Student: The target is an EthD domain-containing protein: MTARGLLIVLSDPAQGADEDEFNRWYSAVHAPEMVERGAAVSFRRLHASGVPLAPGIPELPSYAAVYEIEADTVEDVEAIQQRLDETKHLKRGMSSTLDLSSVRAAFYLPVG

The starting binder is: MVLAERVTVHVEKTYREGDYSEEQKKRILEARDDLKALAEKFKKEDVMGDPELKDAFYDTFWKIIDKFSEAVGKNHPLVRILNI

The two are predicted to dock like this:
């Protein structure tokens, strides 16, 4: 399987949370779990630059986790969802530093 | 435990805003009550600092989320967000 999709997850730290703890947890525990569970091949973590594209455009959550996933078709995405379901009980790293309400996430497939 | 407390808030929102049968509503409230009990049980514990406490917390936590998922469906946003 050479074509790859992405799972893009945007989120914020919870109000009042230690932002350094959020980033340490996310990068050392949370994102790696996706790879360990076989749902993602790899991940990158990025933060918003603070430079808006233009004034007045609504801001998105401050952090991005971009997962490379082995998905070319909708069926591949469904298989990844099944893998997540099968491995849910292996998660041991959820953190209260994540603002659950801030999460915006979607699967993206290659164009063409 | 702050995680269980934060998830409780989202379960309560699901109860208030969802269009569920009486049986589903009963199960949602049971999950809410179980989460509150879990948060109380671990409120003075450093869960992340002790592997045995971490295992005990998460074993119970995921059983509660499974109960919630059974009531609202596996595609419910909270169920999915907690799993990624």
């Amino acid at each position: 399987m050479t074509a790859r999709g992405l799972l893009i997850v945007l989120s914020d730290p919870a109000q009042g949370a230690d932002e350094d703890e959020f980033n340490r947890w996310y990068s050392a525990v949370h994102a790696p779990e996706m790879v360990e569970r076989g749902a993602a091949v790899s991940f990158r973590r990025l933060h918003a630059s603070g430079v808006p594209l233009a004034p007045g455009i609504p801001e998105l959550p401050s952090y991005a986790a971009v997962y490379e996933i082995e998905a070319d078709t909708v069926e591949d995405v469904e298989a990844i969802q099944q893998r997540l379901d099968e491995t849910k009980h292996l998660k041991r790293g959820m953190s209260s530093t994540l603002d659950l309400s801030s999460v915006r996430a979607a699967f993206y497939l290659p164009v063409g | 435990m702050v995680l269980a407390e934060r998830v409780t808030v989202h379960v309560e929102k699901t109860y208030r805003e969802g269009d569920y049968s009486e049986e589903q509503k009963k199960r949602i409230l049971e999950a809410r009550d179980d989460l509150k009990a879990l948060a109380e049980k671990f409120k003075k514990e450093d869960v992340m600092g002790d592997p045995e406490l971490k295992d005990a917390f998460y074993d119970t936590f995921w059983k509660i989320i499974d109960k919630f998922s059974e009531a609202v469906g596996k595609n419910h946003p909270l169920v999915r967000i907690l799993n990624i």

All the structures and outcomes we discuss are computed predictions, not measurements.

Does changing Y to F at position 58, with D to Q at position 59, improve complementarity with the target?

Tutor: Yes, predicted binding improves. Binder Y58 packs against target R92 and M94 and hydrogen-bonds to the M94 backbone; F58, lacking the hydroxyl, rests on G93 and M94. Binder Q59 gives up the aspartate's salt bridge to target R92. These contacts don't readily explain the gain, and neither edit can take sole credit. Both carry forward into the incumbent, our best design so far.

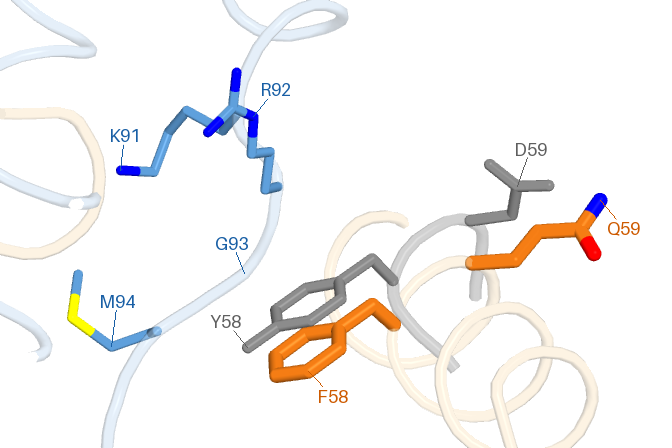
Edits Y to F at 58 and D to Q at 59 beside target R92 and M94, with old side chains gray, new ones orange and target residues blue. In every panel, a dashed line is a polar contact in that particular model; only those that persist from model to model count as bonds in the text.

Student: Is it true, as my colleague thinks, that R to L at position 80 binds more poorly than the incumbent?

Tutor: Yes, it is predicted to bind far more poorly. Binder R80, in helix 4, forms a salt bridge with target D85. Leucine is shorter and uncharged, and finds no lasting contact, so that charge pair probably matters.

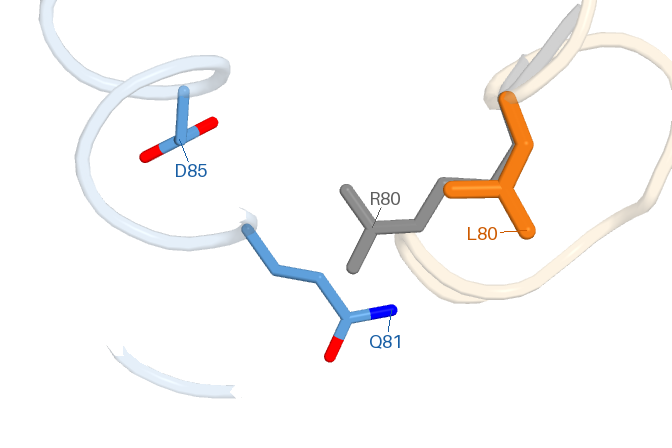
R to L at position 80, near target Q81 and D85.

Student: Relative to the incumbent, is the variant with F to V at position 58 tighter or looser?

Tutor: Looser, by prediction. From helix 3, the binder's ring lies against target G93 and M94, whereas valine meets R92 and G93. It seems too short to reach the hydrophobic methionine.

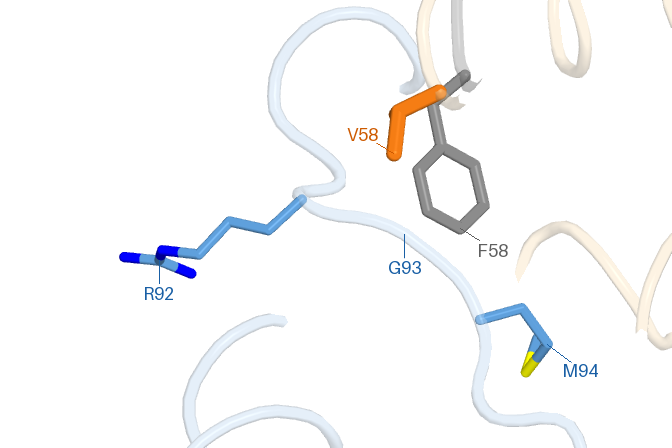
F to V at position 58, beside target R92, G93 and M94.

Student: Does I to Q at position 81 leave less affinity than the incumbent has?

Tutor: Yes, computed affinity falls. Like isoleucine, glutamine touches target V103, and it adds packing and a backbone hydrogen bond with target L100. However, the binder's terminal I84 loses its contacts with target V9 and H30, which may outweigh those additions.

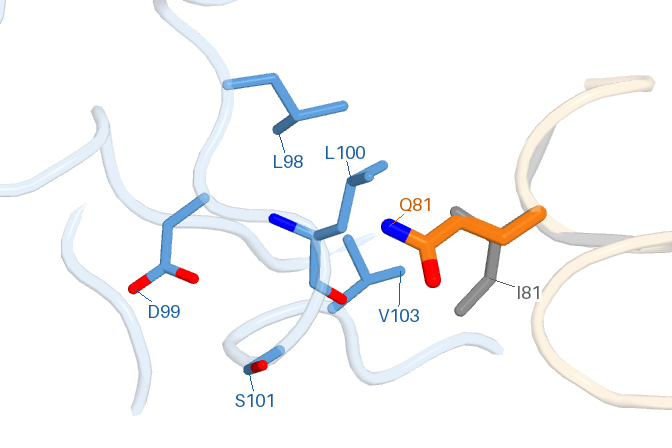
I to Q at position 81, near target L100 and V103.

Student: Does H to V at position 10 improve the fit?

Tutor: No, modelled binding worsens. Binder H10, in helix 1, leans on target L100 and S101. The smaller valine holds neither, apparently lacking the ring's reach.

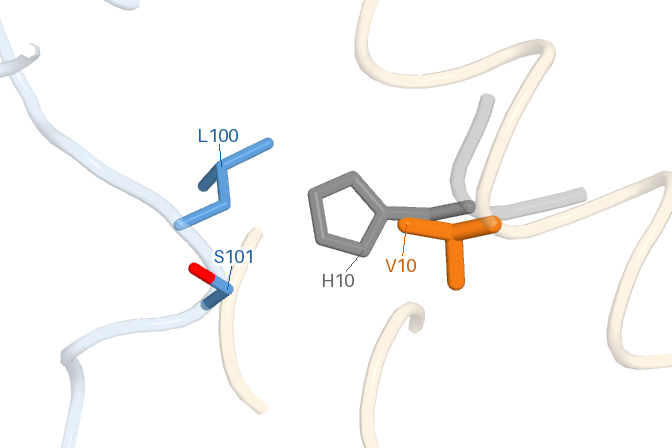
H to V at position 10, with target L100 and S101.

Student: My colleague expects I to F at position 81 to weaken binding. What is your opinion?

Tutor: The prediction agrees with your colleague. Both side chains contact target V103, but with phenylalanine, binder I84 leaves target V9. The bulky ring may disturb the binder's tail, so hydrophobicity alone seems insufficient here.

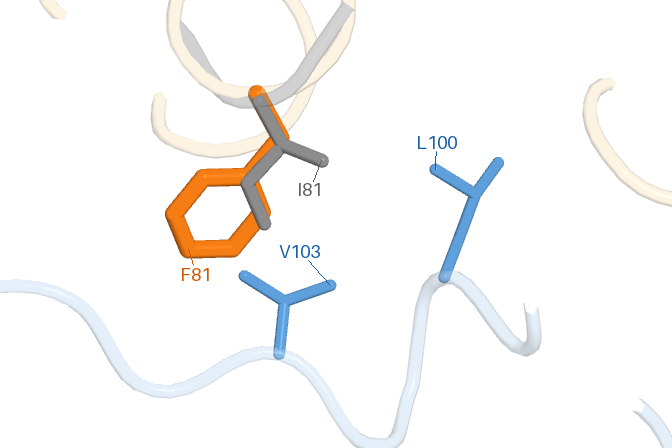
I to F at position 81, beside target L100 and V103.

Student: Does R to E at position 80 make a tighter or a looser binder?

Tutor: Much looser, in the model. The salt bridge to target D85 disappears, and glutamate probably repels that aspartate. Binder N83 and I84 also lose hydrogen bonds to target L84 and H30, respectively.

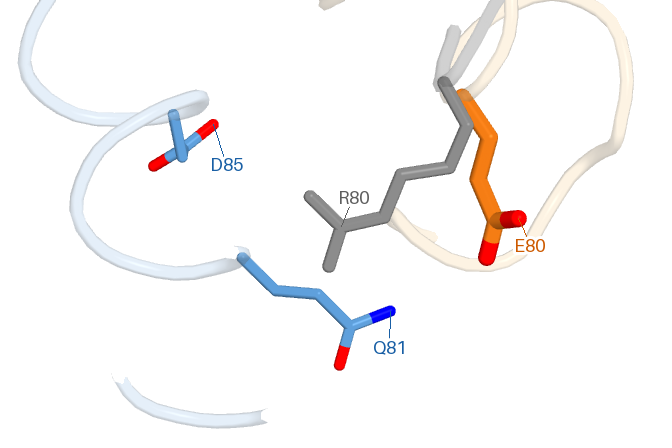
R to E at position 80, near target Q81 and D85.

Student: Does the variant with F to N at position 58 and W to M at position 62 retain less affinity?

Tutor: Yes, it is expected to retain less. The binder's two rings together cover target K91, G93 and M94. Asparagine only grazes that loop, and methionine makes no stable contact. Lost aromatic surface is a likely cause, though the edits' shares can't be separated.

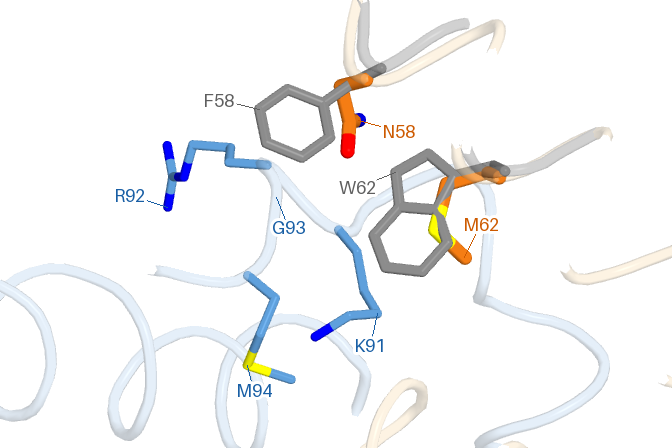
F to N at position 58 and W to M at position 62, along target K91 to M94.

Student: Does F to R at position 58 improve complementarity?

Tutor: No, predicted binding worsens. The arginine contacts only target R92, abandoning G93 and M94. Trading hydrophobic packing for a positive charge beside another is plausibly unfavorable.

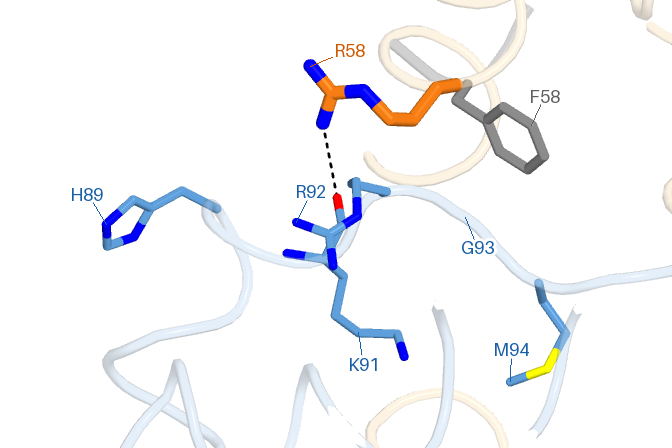
F to R at position 58, near target R92, G93 and M94.

Student: Would H to Q at position 10 with I to T at position 81 bind more poorly, as my colleague suspects?

Tutor: Yes, according to the prediction. Binder Q10 merely brushes target L100 and S101, where histidine sits firmly. Binder T81 still meets target V103, but offers less nonpolar surface than isoleucine. Either edit could be responsible.

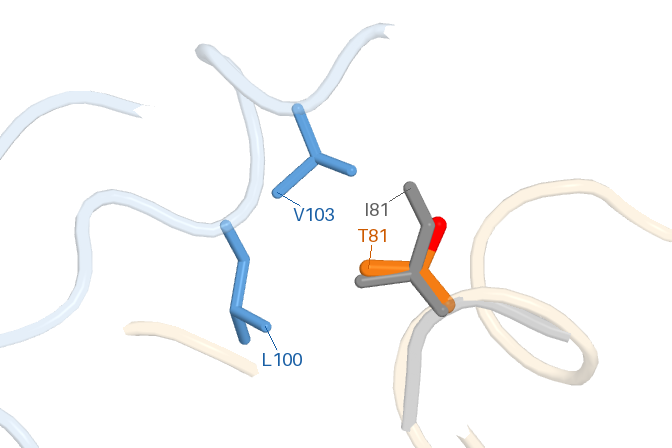
I to T at position 81, beside target L100 and V103.

Student: Is the variant with L to F at position 82 tighter or looser than the incumbent?

Tutor: Looser, as modelled. Either residue nestles against target M94 and L100, but the neighbors' contacts change. Binder N83 gains a hydrogen bond to target D85 while losing ones to R37 and L84, and binder I84 loses its bond to target H30. The larger ring may push the tail out of position.

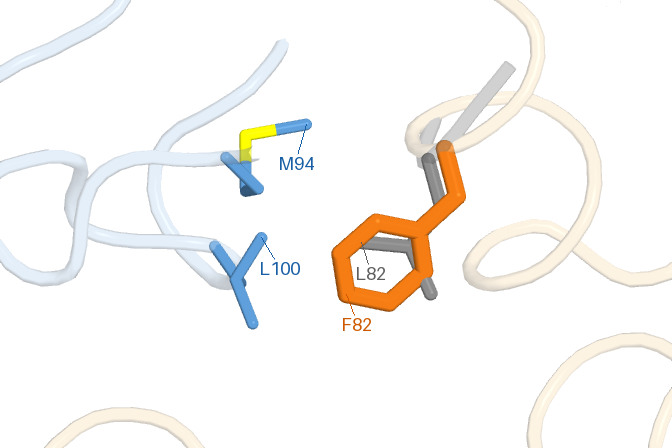
L to F at position 82, with target M94 and L100.

Student: Do R to V at position 6 and I to H at position 81 together leave less affinity?

Tutor: Yes, predicted affinity drops. Valine loses binder R6's light touch on target A14, Q15 and S96. Histidine keeps target V103, but binder I84 lets go of target V9 and K91. That echoes glutamine and phenylalanine at 81, although this variant isolates neither edit.

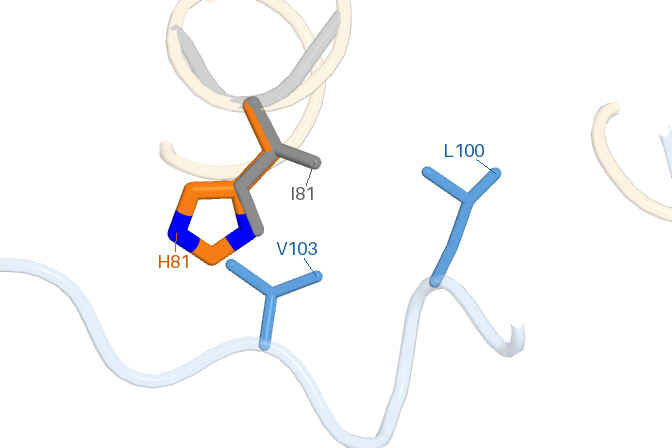
I to H at position 81, near target L100 and V103.

Student: Does F to E at position 42 improve the interface?

Tutor: Yes, computed binding improves, and E42 joins the incumbent. Neither residue at this helix 2 position steadily touches the target. Elsewhere, binder R6 settles against target S96, while binder V2 leaves S96 and binder L82 leaves target L100. These shifts offer no clear explanation.

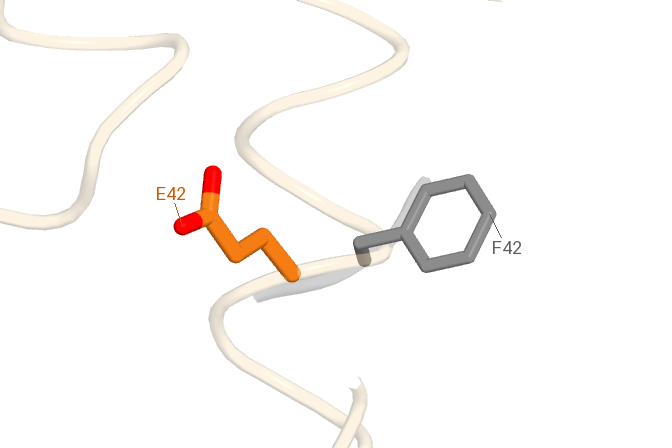
F to E at position 42, with no target residue close enough to draw.

Student: My colleague thinks R to H at position 80 binds more poorly than this new incumbent. Is that so?

Tutor: Yes, weaker binding is predicted. Arginine lies against target Q81 and pairs with D85; histidine only skims that glutamine. Being shorter and mostly neutral, it seems unable to replace the salt bridge.

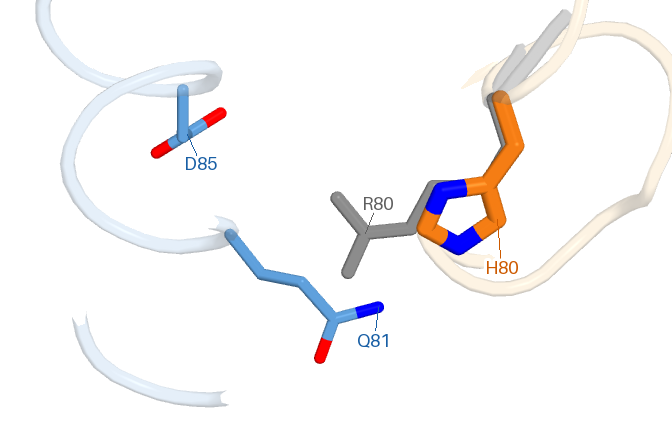
R to H at position 80, beside target Q81 and D85.

Student: With F to Y at position 58 and R to L at position 80, is binding tighter or looser?

Tutor: Looser, by prediction. Tyrosine hydrogen-bonds to the backbone of target M94, with its packing shifted to R92 and G93. Leucine again forfeits the bridge to target D85. Its earlier result alone makes it the likelier cause, while tyrosine's own effect stays unresolved.

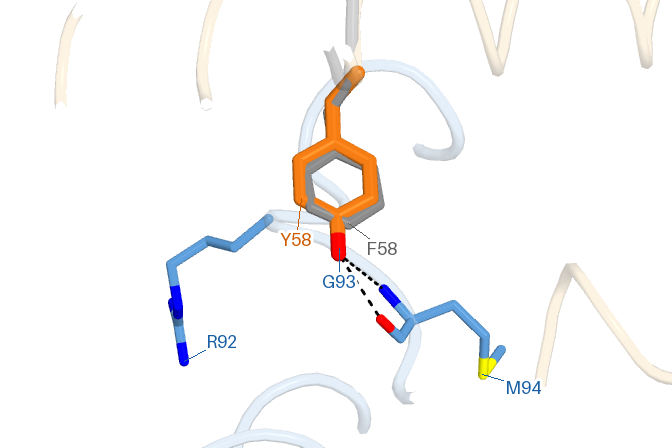
F to Y at position 58, near target R92, G93 and M94.

Student: Does the variant with S to I at position 69 retain less affinity?

Tutor: No, it is predicted to hold more, so I69 is kept. Serine, in helix 3, has no steady partner, whereas isoleucine reaches target K88, probably along the lysine's nonpolar stem. Binder K54 and F58 also gain packing with target R92, and binder D55 forms a salt bridge to it, although contacts with target G93 are lost.

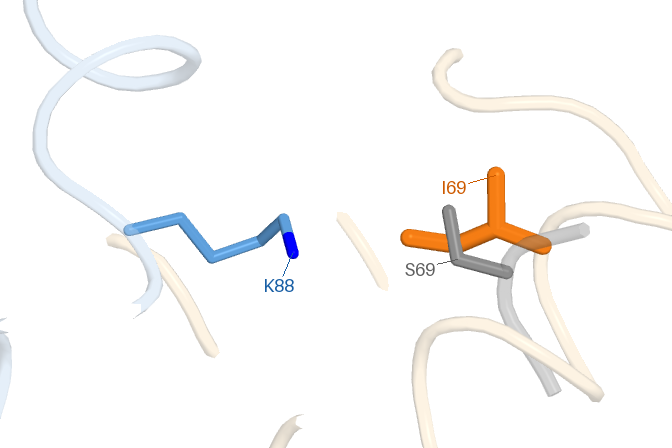
S to I at position 69, beside target K88.

Student: Does L to K at position 3 improve complementarity?

Tutor: No, modelled binding worsens. Lysine keeps this helix 1 position's contacts with target M94 and S96 and adds S95. Meanwhile, target M94 loses binder L82 and gains binder F57. A charge may suit this hydrophobic cluster less well than leucine does.

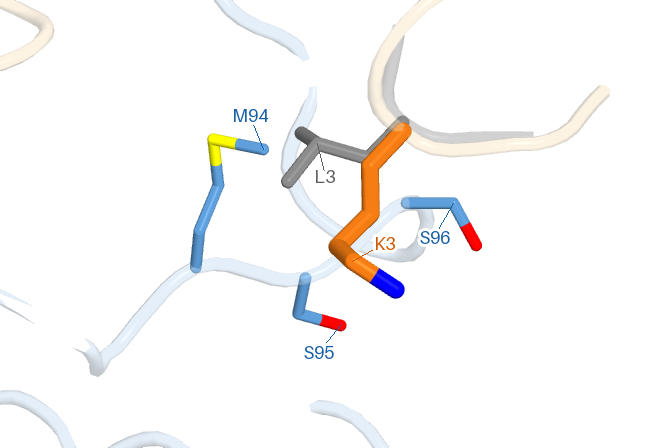
L to K at position 3, near target M94, S95 and S96.

Student: Is my colleague correct that R to Q at position 6 with T to V at position 8 weakens binding?

Tutor: No, predicted binding is comparable, and the incumbent stays. Binder R6 hydrogen-bonds to the backbone of target S96; glutamine bonds instead to those of target L98 and L100, perhaps an even exchange. Neither residue at position 8 keeps a target contact.

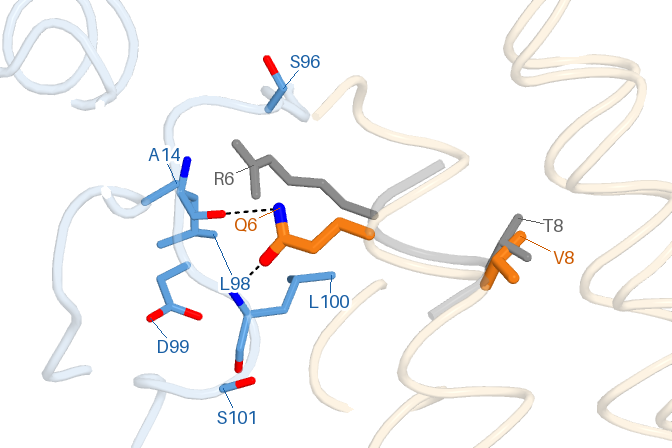
R to Q at position 6 and T to V at position 8, with target S96, L98 and L100.

Student: Which design is best overall?

Tutor: The one carrying F58, Q59, E42 and I69, predicted to bind far better than the start, with a confidently modelled interface: MVLAERVTVHVEKTYREGDYSEEQKKRILEARDDLKALAEKEKKEDVMGDPELKDAFFQTFWKIIDKFIEAVGKNHPLVRILNI

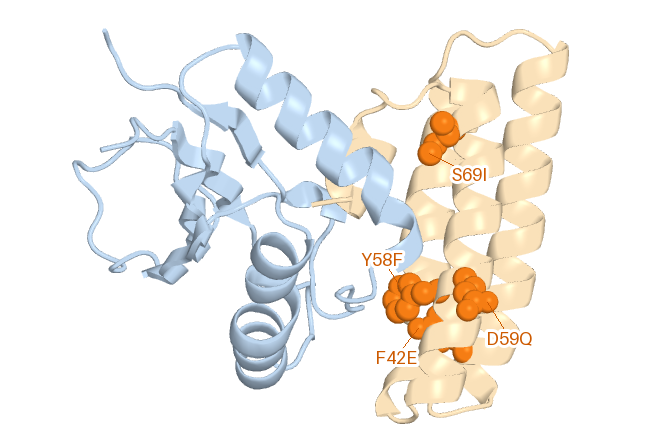
The final complex, with the target pale blue, the binder pale orange and side chains that differ from the start as orange spheres.

Student: What does this target want from a binder?

Tutor: The predictions favor arginine at binder position 80, paired with target D85; leucine or glutamate there brings the largest losses. Along the target's K88 to M94 stretch, they favor nonpolar binder side chains: an aromatic ring at 58, probably another at 62, isoleucine at 69 and leucines at 3 and 82. Histidine at 10 suits target L100 and S101, while isoleucine at 81 fits target V103 and lets the binder's tail reach target V9 and H30. Glutamate at 42 is favored without direct contact.

They argue against shrinking 10 or 58, putting positive charge at 3 or 58, and placing polar residues at 81 or bulky rings at 81 or 82, even when the new side chain makes contacts of its own.